The target is a phosphopantetheine-binding protein from Nocardiopsis.

Target sequence: MFDKDDVRTRIVEFLGEIYPDRDDISITLRMTDLDSFGIVQLLLALEEHYDVAVLEEMSRFQGEGLEQFADFFSGIGVDTAPAATE

Starting nanobody, numbered sequentially rather than by an antibody scheme: QVQLQESGGGLVQAGGSLRLSCTASGRTSGLLIMGWFRQAPGKEREFVATVLRIWPHADYADSVKGRFTISRDNAKNTVYLQMNSLKPEDTAVYYCAALTLDRSSSGELVDYWGQGTQVTVSS

Predicted complex (target, then binder):
């Protein structure tokens, strides 16, 4: 599993690179505040940085905010993460 | 190697409706986004609407929000654009677009475009 604070920091950094002209980038954004291309670019950046397959897991994500997404992402580092700890 | 086939364009009076369809065929396993762009004479091609295949998310240009609705049928690799309350300024060639991920080429994103379908809204 990944550290939640690290994941949140990386998401904001990647979004800043994807949207260099936006001044509202923060972890408090919702996924609907991003366009489809930006979402894909974020997911691919996370796959590369953390070496995981997140595109295939997106159907399991049920939230709408980037904080909820960061928590979801922190738990998928391997398909079989046990539910026993979080 | 993705082909996009559009249909549904035509001539309609202001206030009317049209429904565009676009079906992707070929190597569609990496298909991530489908959507619509438009280009009016003398203007740059502009974004209209996109829908993400892998997660339920759609976005719209401000100029069409509340009037246009994009939807998808993932089993048929088809996207629809329901256009209501049409205005003369919606007159344009509407292009279907698709974004795919080609993991065999080091994870490259590749876009494909249809040939376009004319939508003309008369006053």

All structures and outcomes here are computational predictions, and none has been tested experimentally.

## Round 1: T50S/L99A

Set against the template (the best design so far, here the starting nanobody), T50S/L99A is predicted to be a far weaker binder. In the template, CDR2 residue T50 hydrogen-bonds to target S36, and CDR3 residue L99 rests against target F37. The variant cannot be placed reliably, so its contacts are unknown. Both side chains shrink, which may leave this part of the interface underfilled.

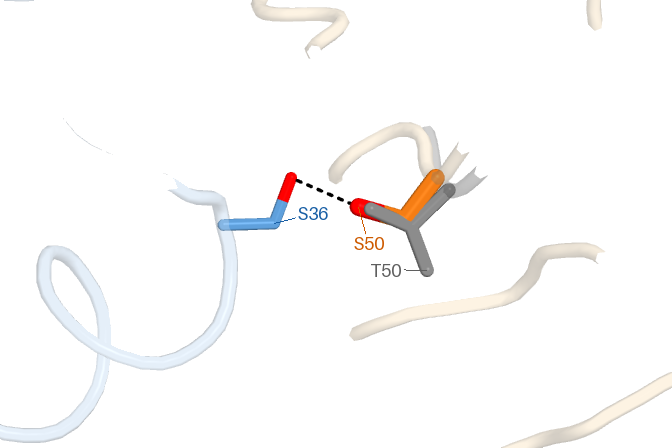
T50S beside target S36, with the old side chain in gray, the new one in orange and the target in blue. Only one of the repeated predictions is pictured each time, with dashes for its possible hydrogen bonds; the text follows the consensus of the predictions, so the two can differ.

## Round 2: I33V/L109I

Relative to the template, I33V/L109I weakens the predicted interaction. In CDR1, I33 lies against target S36 and V40, whereas the shorter valine meets F37 instead. CDR3 position 109 keeps its contact with target L44. Binder W55 and D59 lose hydrogen bonds to the target backbone, and D59 sits near the like-charged target D35, suggesting that even conservative edits can unsettle CDR2.

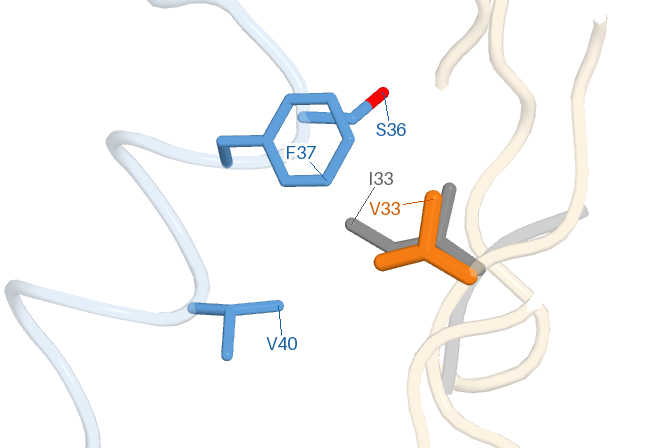
I33V with target S36, F37 and V40.

## Round 3: H57N/G107S

With H57N/G107S in place, the nanobody is expected to bind less well. In CDR2, asparagine keeps the histidine's hydrogen bond to the target L34 backbone and adds one to that of M31, but gives up contact with S36. Binder W55 loses its bond to the target F61 backbone, which may outweigh the gain. CDR3 position 107 has no consistent contact before or after.

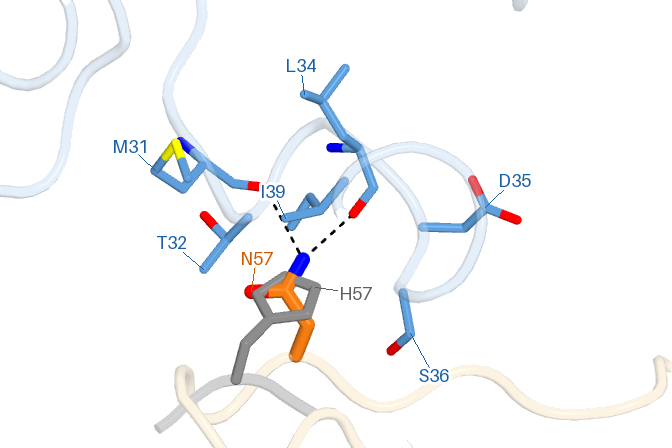
H57N with target M31, T32, L34, D35, S36 and I39.

## Round 4: I33R/R103Q

When I33R/R103Q is modeled, the complex is greatly destabilized. No dependable binding geometry emerges. Arginine brings a long, charged side chain to where I33 meets target S36 and V40, while glutamine cannot reproduce the salt bridges from CDR3 residue R103 to target E47 and E56. Either edit could account for the loss.

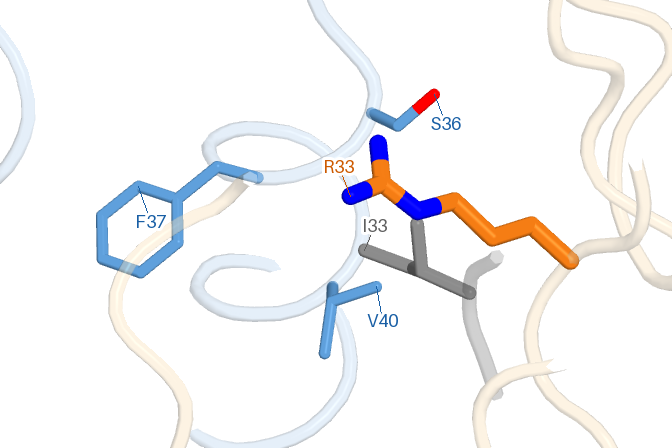
I33R with target S36, F37 and V40.

## Round 5: L101I/G107N

L101I/G107N is predicted to enhance binding. In CDR3, L101 contacts only target L44, while isoleucine also reaches L55. N107 grazes target E47, where glycine made no lasting contact. Fuller coverage of the target's leucines is a plausible explanation, although the edits are not tested separately. This variant becomes the template.

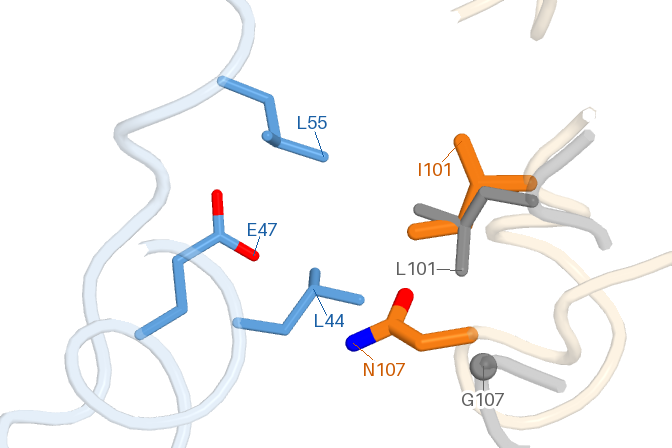
L101I and G107N with target L44, E47 and L55.

## Round 6: G30R/H57N

The G30R/H57N variant is a far weaker predicted binder than the template. Its position on the target is too uncertain to show what replaces the contacts of H57 with target T32, L34, S36 and I39. G30 has no regular contact, but arginine could restrict the CDR1 backbone. H57N still gave a defined complex in round 3, which casts some suspicion on G30R.

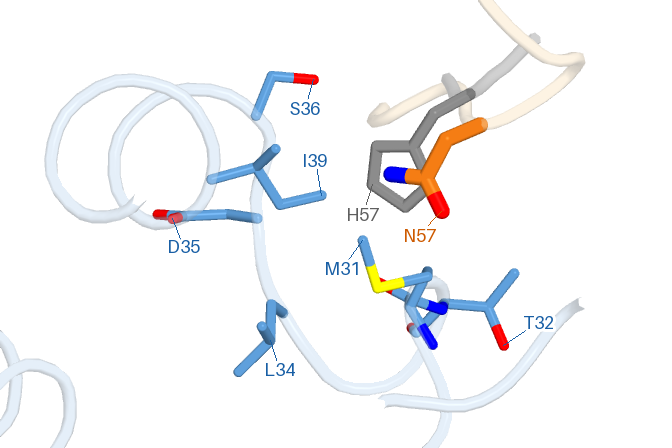
H57N with target M31, T32, L34, D35, S36 and I39.

## Round 7: L32Q/R103G

L32Q/R103G makes the modeled interaction much weaker. CDR1 residue L32 sits against target V40 and L55, which the polar glutamine only brushes. Glycine at 103 removes the salt bridges to target E47 and E56, and binder I101 also loses target L55. Hydrophobic contact and charge pairing decline together, so their separate costs are unknown.

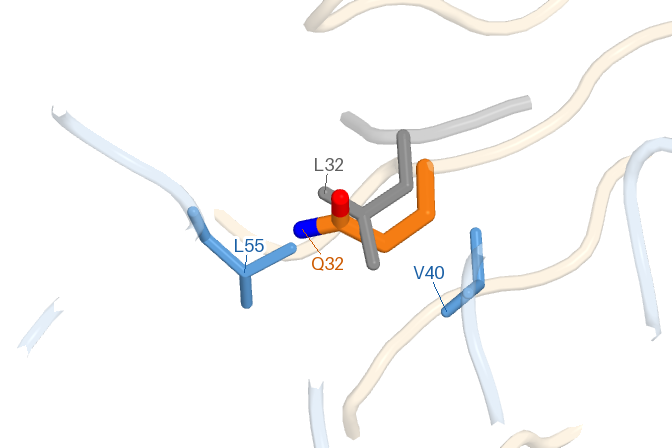
L32Q with target V40 and L55.

## Round 8: L32M/L52E

Carrying L32M/L52E, the nanobody is expected to bind far worse. Methionine at 32 retains target L55 but loses V40. In CDR2, L52 contacts target S36 and I39, while glutamate keeps only S36. A carboxylate probably suits this spot poorly, given the nonpolar I39 and the target's acidic D35 nearby. Binder W55 also loses its bond to the target F61 backbone.

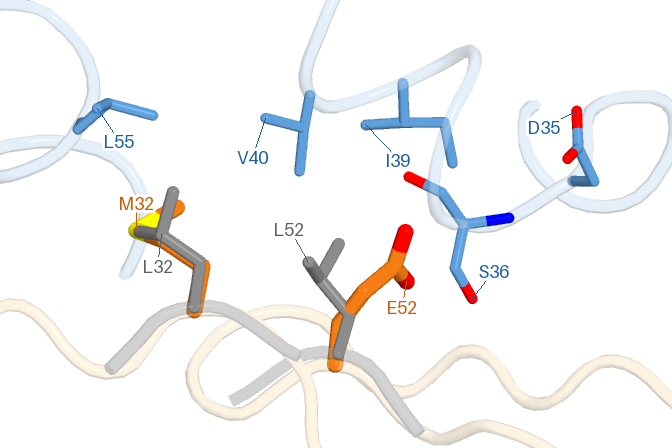
L52E and L32M with target D35, S36, I39, V40 and L55.

## Round 9: L52Y/L109F

Modeling L52Y/L109F strongly destabilizes the complex. The variant settles into no trustworthy arrangement. Aromatic rings replace the leucines that lie against target S36 and I39 (position 52) and L44 (position 109). Crowding against the target's helical surface is possible, but there are no contacts to confirm it.

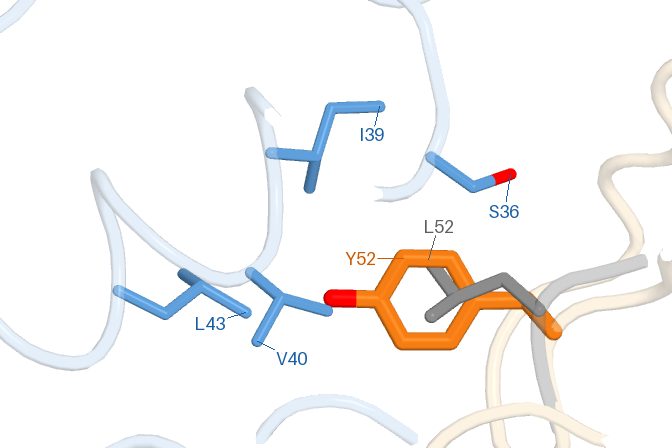
L52Y with target S36, I39, V40 and L43.

## Round 10: I54L/L109F

I54L/L109F is predicted to reduce binding sharply. CDR2 residue I54 spans target L55 and M58, whereas leucine reaches only L55. F109 adds target F37 and V40 to its L44 contact, yet binder I101 loses target L55. The ring may gain its contacts at the expense of the fit elsewhere. Both variants carrying L109F fare badly, though neither isolates it.

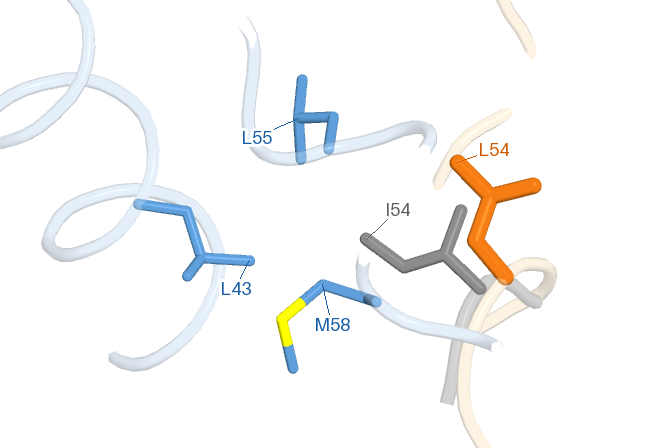
I54L with target L43, L55 and M58.

## Round 11: T28V/R53L

Compared with the template, T28V/R53L is a stronger predicted binder. Neither position 28 in CDR1 nor position 53 in CDR2 touches the target consistently, before or after. The only contact change is that binder D59 no longer presses against target S36, so the contacts do not explain the gain. Both edits are carried forward.

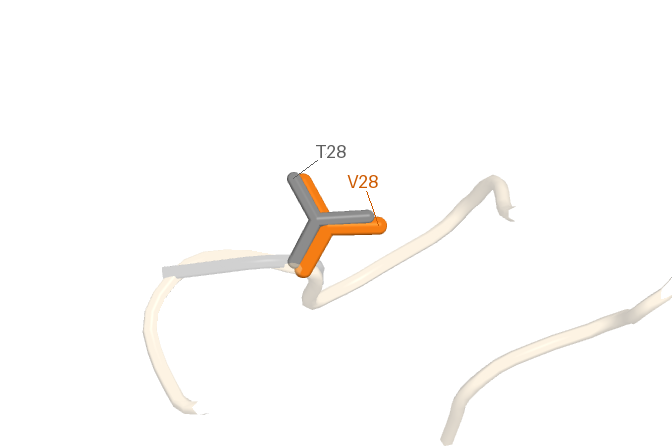
T28V, with no target residue close enough to be drawn.

## Round 12: W55V/L99Q

Relative to the template, W55V/L99Q greatly weakens the computed interaction. The large CDR2 tryptophan covers target M31, T32, I39, M58 and F61 and hydrogen-bonds to the F61 backbone. Valine keeps only M58 and has no side-chain donor. Q99 still contacts target F37, now with a polar side chain. Losing the indole is probably the larger cost.

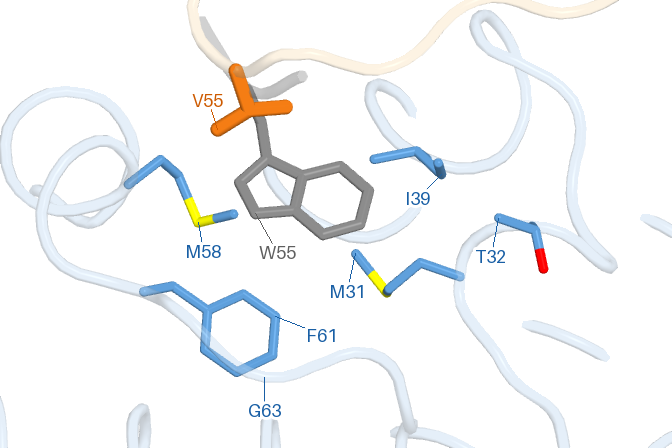
W55V with target M31, T32, I39, M58, F61 and G63.

## Round 13: H57N/D111I

With H57N/D111I, the nanobody is expected to bind better. N57 keeps the L34 backbone bond and the I39 contact on the target, gives up T32, and now hydrogen-bonds to S36. Binder D59 again lies snugly against target S36. CDR3 position 111 makes no persistent contact as either residue.

Since H57N also appears in the poorer variants of rounds 3 and 6, the gain may come from D111I or depend on the surrounding sequence. Both edits enter the template.

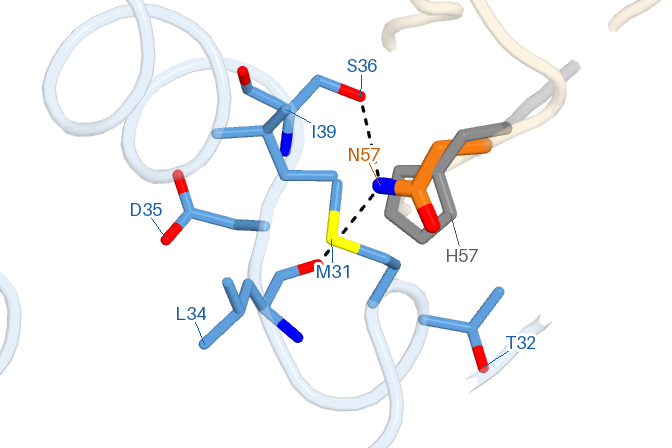
H57N with target M31, T32, L34, D35, S36 and I39.

## Round 14: D59E/I101Q

When D59E/I101Q is modeled, the complex is much less stable. Glutamate preserves the contacts of D59 with target D35 and S36, including the hydrogen bonds. Q101 only skims target L44, E47 and L55, where isoleucine sat firmly against both leucines, and binder R103 loses its salt bridge to target E56. This points toward the polar residue at 101 as the likelier cause.

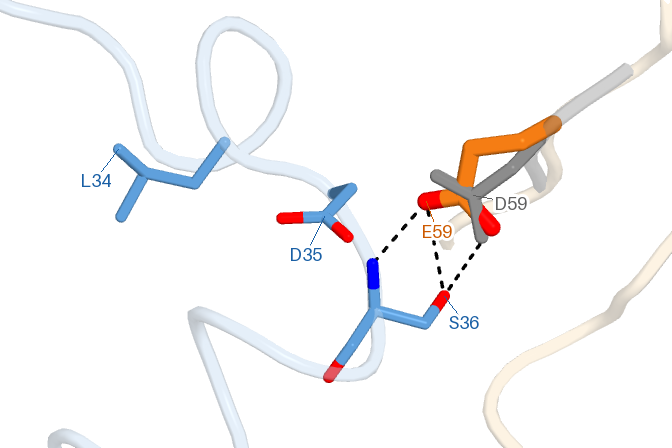
D59E with target L34, D35 and S36.

## Round 15: N57R/L99S

N57R/L99S is predicted to reduce binding substantially. Arginine retains the target L34 backbone bond and I39 contact and reaches T32, but loses the hydrogen bond to S36. Serine at 99 scarcely reaches target F37. Alanine, glutamine and serine at 99 all occur in much poorer variants, consistent with a need for hydrophobic bulk, although each comes with a second edit.

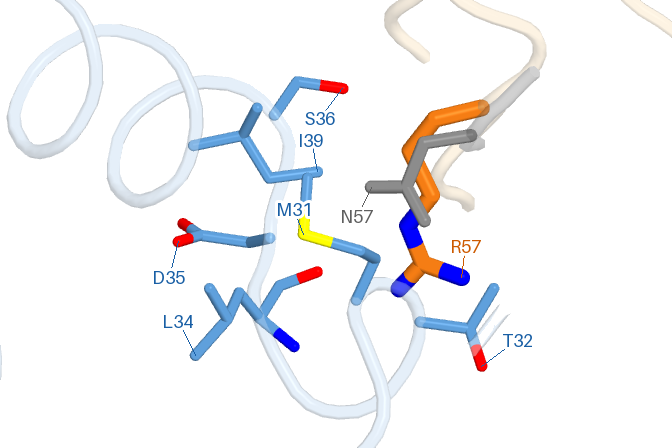
N57R with target M31, T32, L34, D35, S36 and I39.

## Round 16: L32R/L109I

Set against the template, L32R/L109I is predicted to be a weaker binder. R32 keeps target L55 and forms a salt bridge with E56, but loses V40. I109 retains target L44, as in round 2. The new charge pair may not make up for the lost hydrophobic contact, though L109I could also contribute.

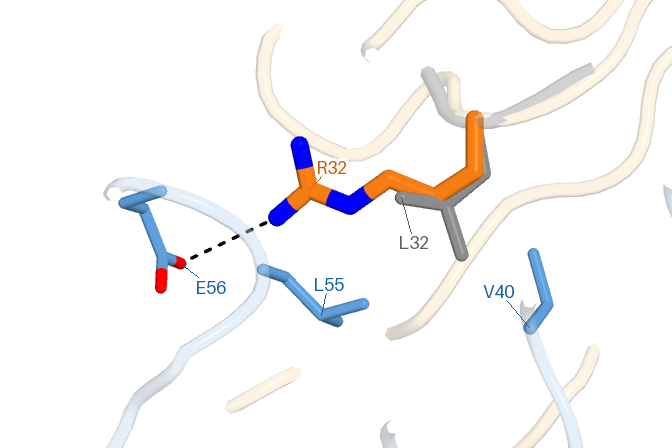
L32R with target V40, L55 and E56.

## Best design

The best design is the round 13 variant, which carries T28V/R53L/H57N/L101I/G107N/D111I. It is predicted to bind far better than the starting nanobody, and its interface is modeled with confidence.

Final sequence: QVQLQESGGGLVQAGGSLRLSCTASGRVSGLLIMGWFRQAPGKEREFVATVLLIWPNADYADSVKGRFTISRDNAKNTVYLQMNSLKPEDTAVYYCAALTIDRSSSNELVIYWGQGTQVTVSS

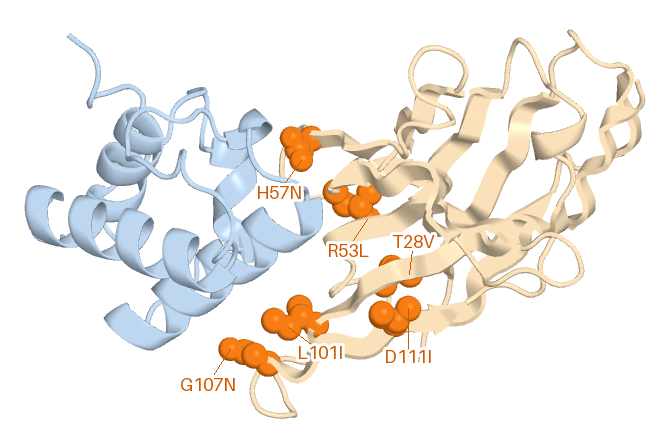
The whole final complex, with the target in pale blue, the binder in pale orange and side chains that differ from the start as orange spheres.

## What the target favors

The predictions favor aliphatic side chains matched to the target's hydrophobic helical surface. In CDR1, L32 covers target V40 and L55, and I33 covers S36, F37 and V40. In CDR2, L52 meets target I39, and I54 spans L55 and M58. In CDR3, L99 meets target F37, I101 spans L44 and L55, and L109 rests on L44. The large aromatic residue they favor is binder W55, which covers target M31, T32, M58 and F61 and bonds to the F61 backbone.

Polar groups are favored where they have specific partners. Binder D59 hydrogen-bonds to target S36, and N57 to S36 and the L34 backbone, although asparagine's advantage over histidine is uncertain. A positive charge at binder position 103 pairs with target E47 and E56.

The predictions argue against polar or charged replacements for the hydrophobic contact residues, smaller side chains at binder positions 33, 55 and 99, aromatic rings at 52 and 109, and loss of the charge at 103. Even swaps between leucine and isoleucine appear in both better and poorer variants, so shape probably matters as well as hydrophobicity. Because every round combines two edits, these preferences for individual positions remain inferences.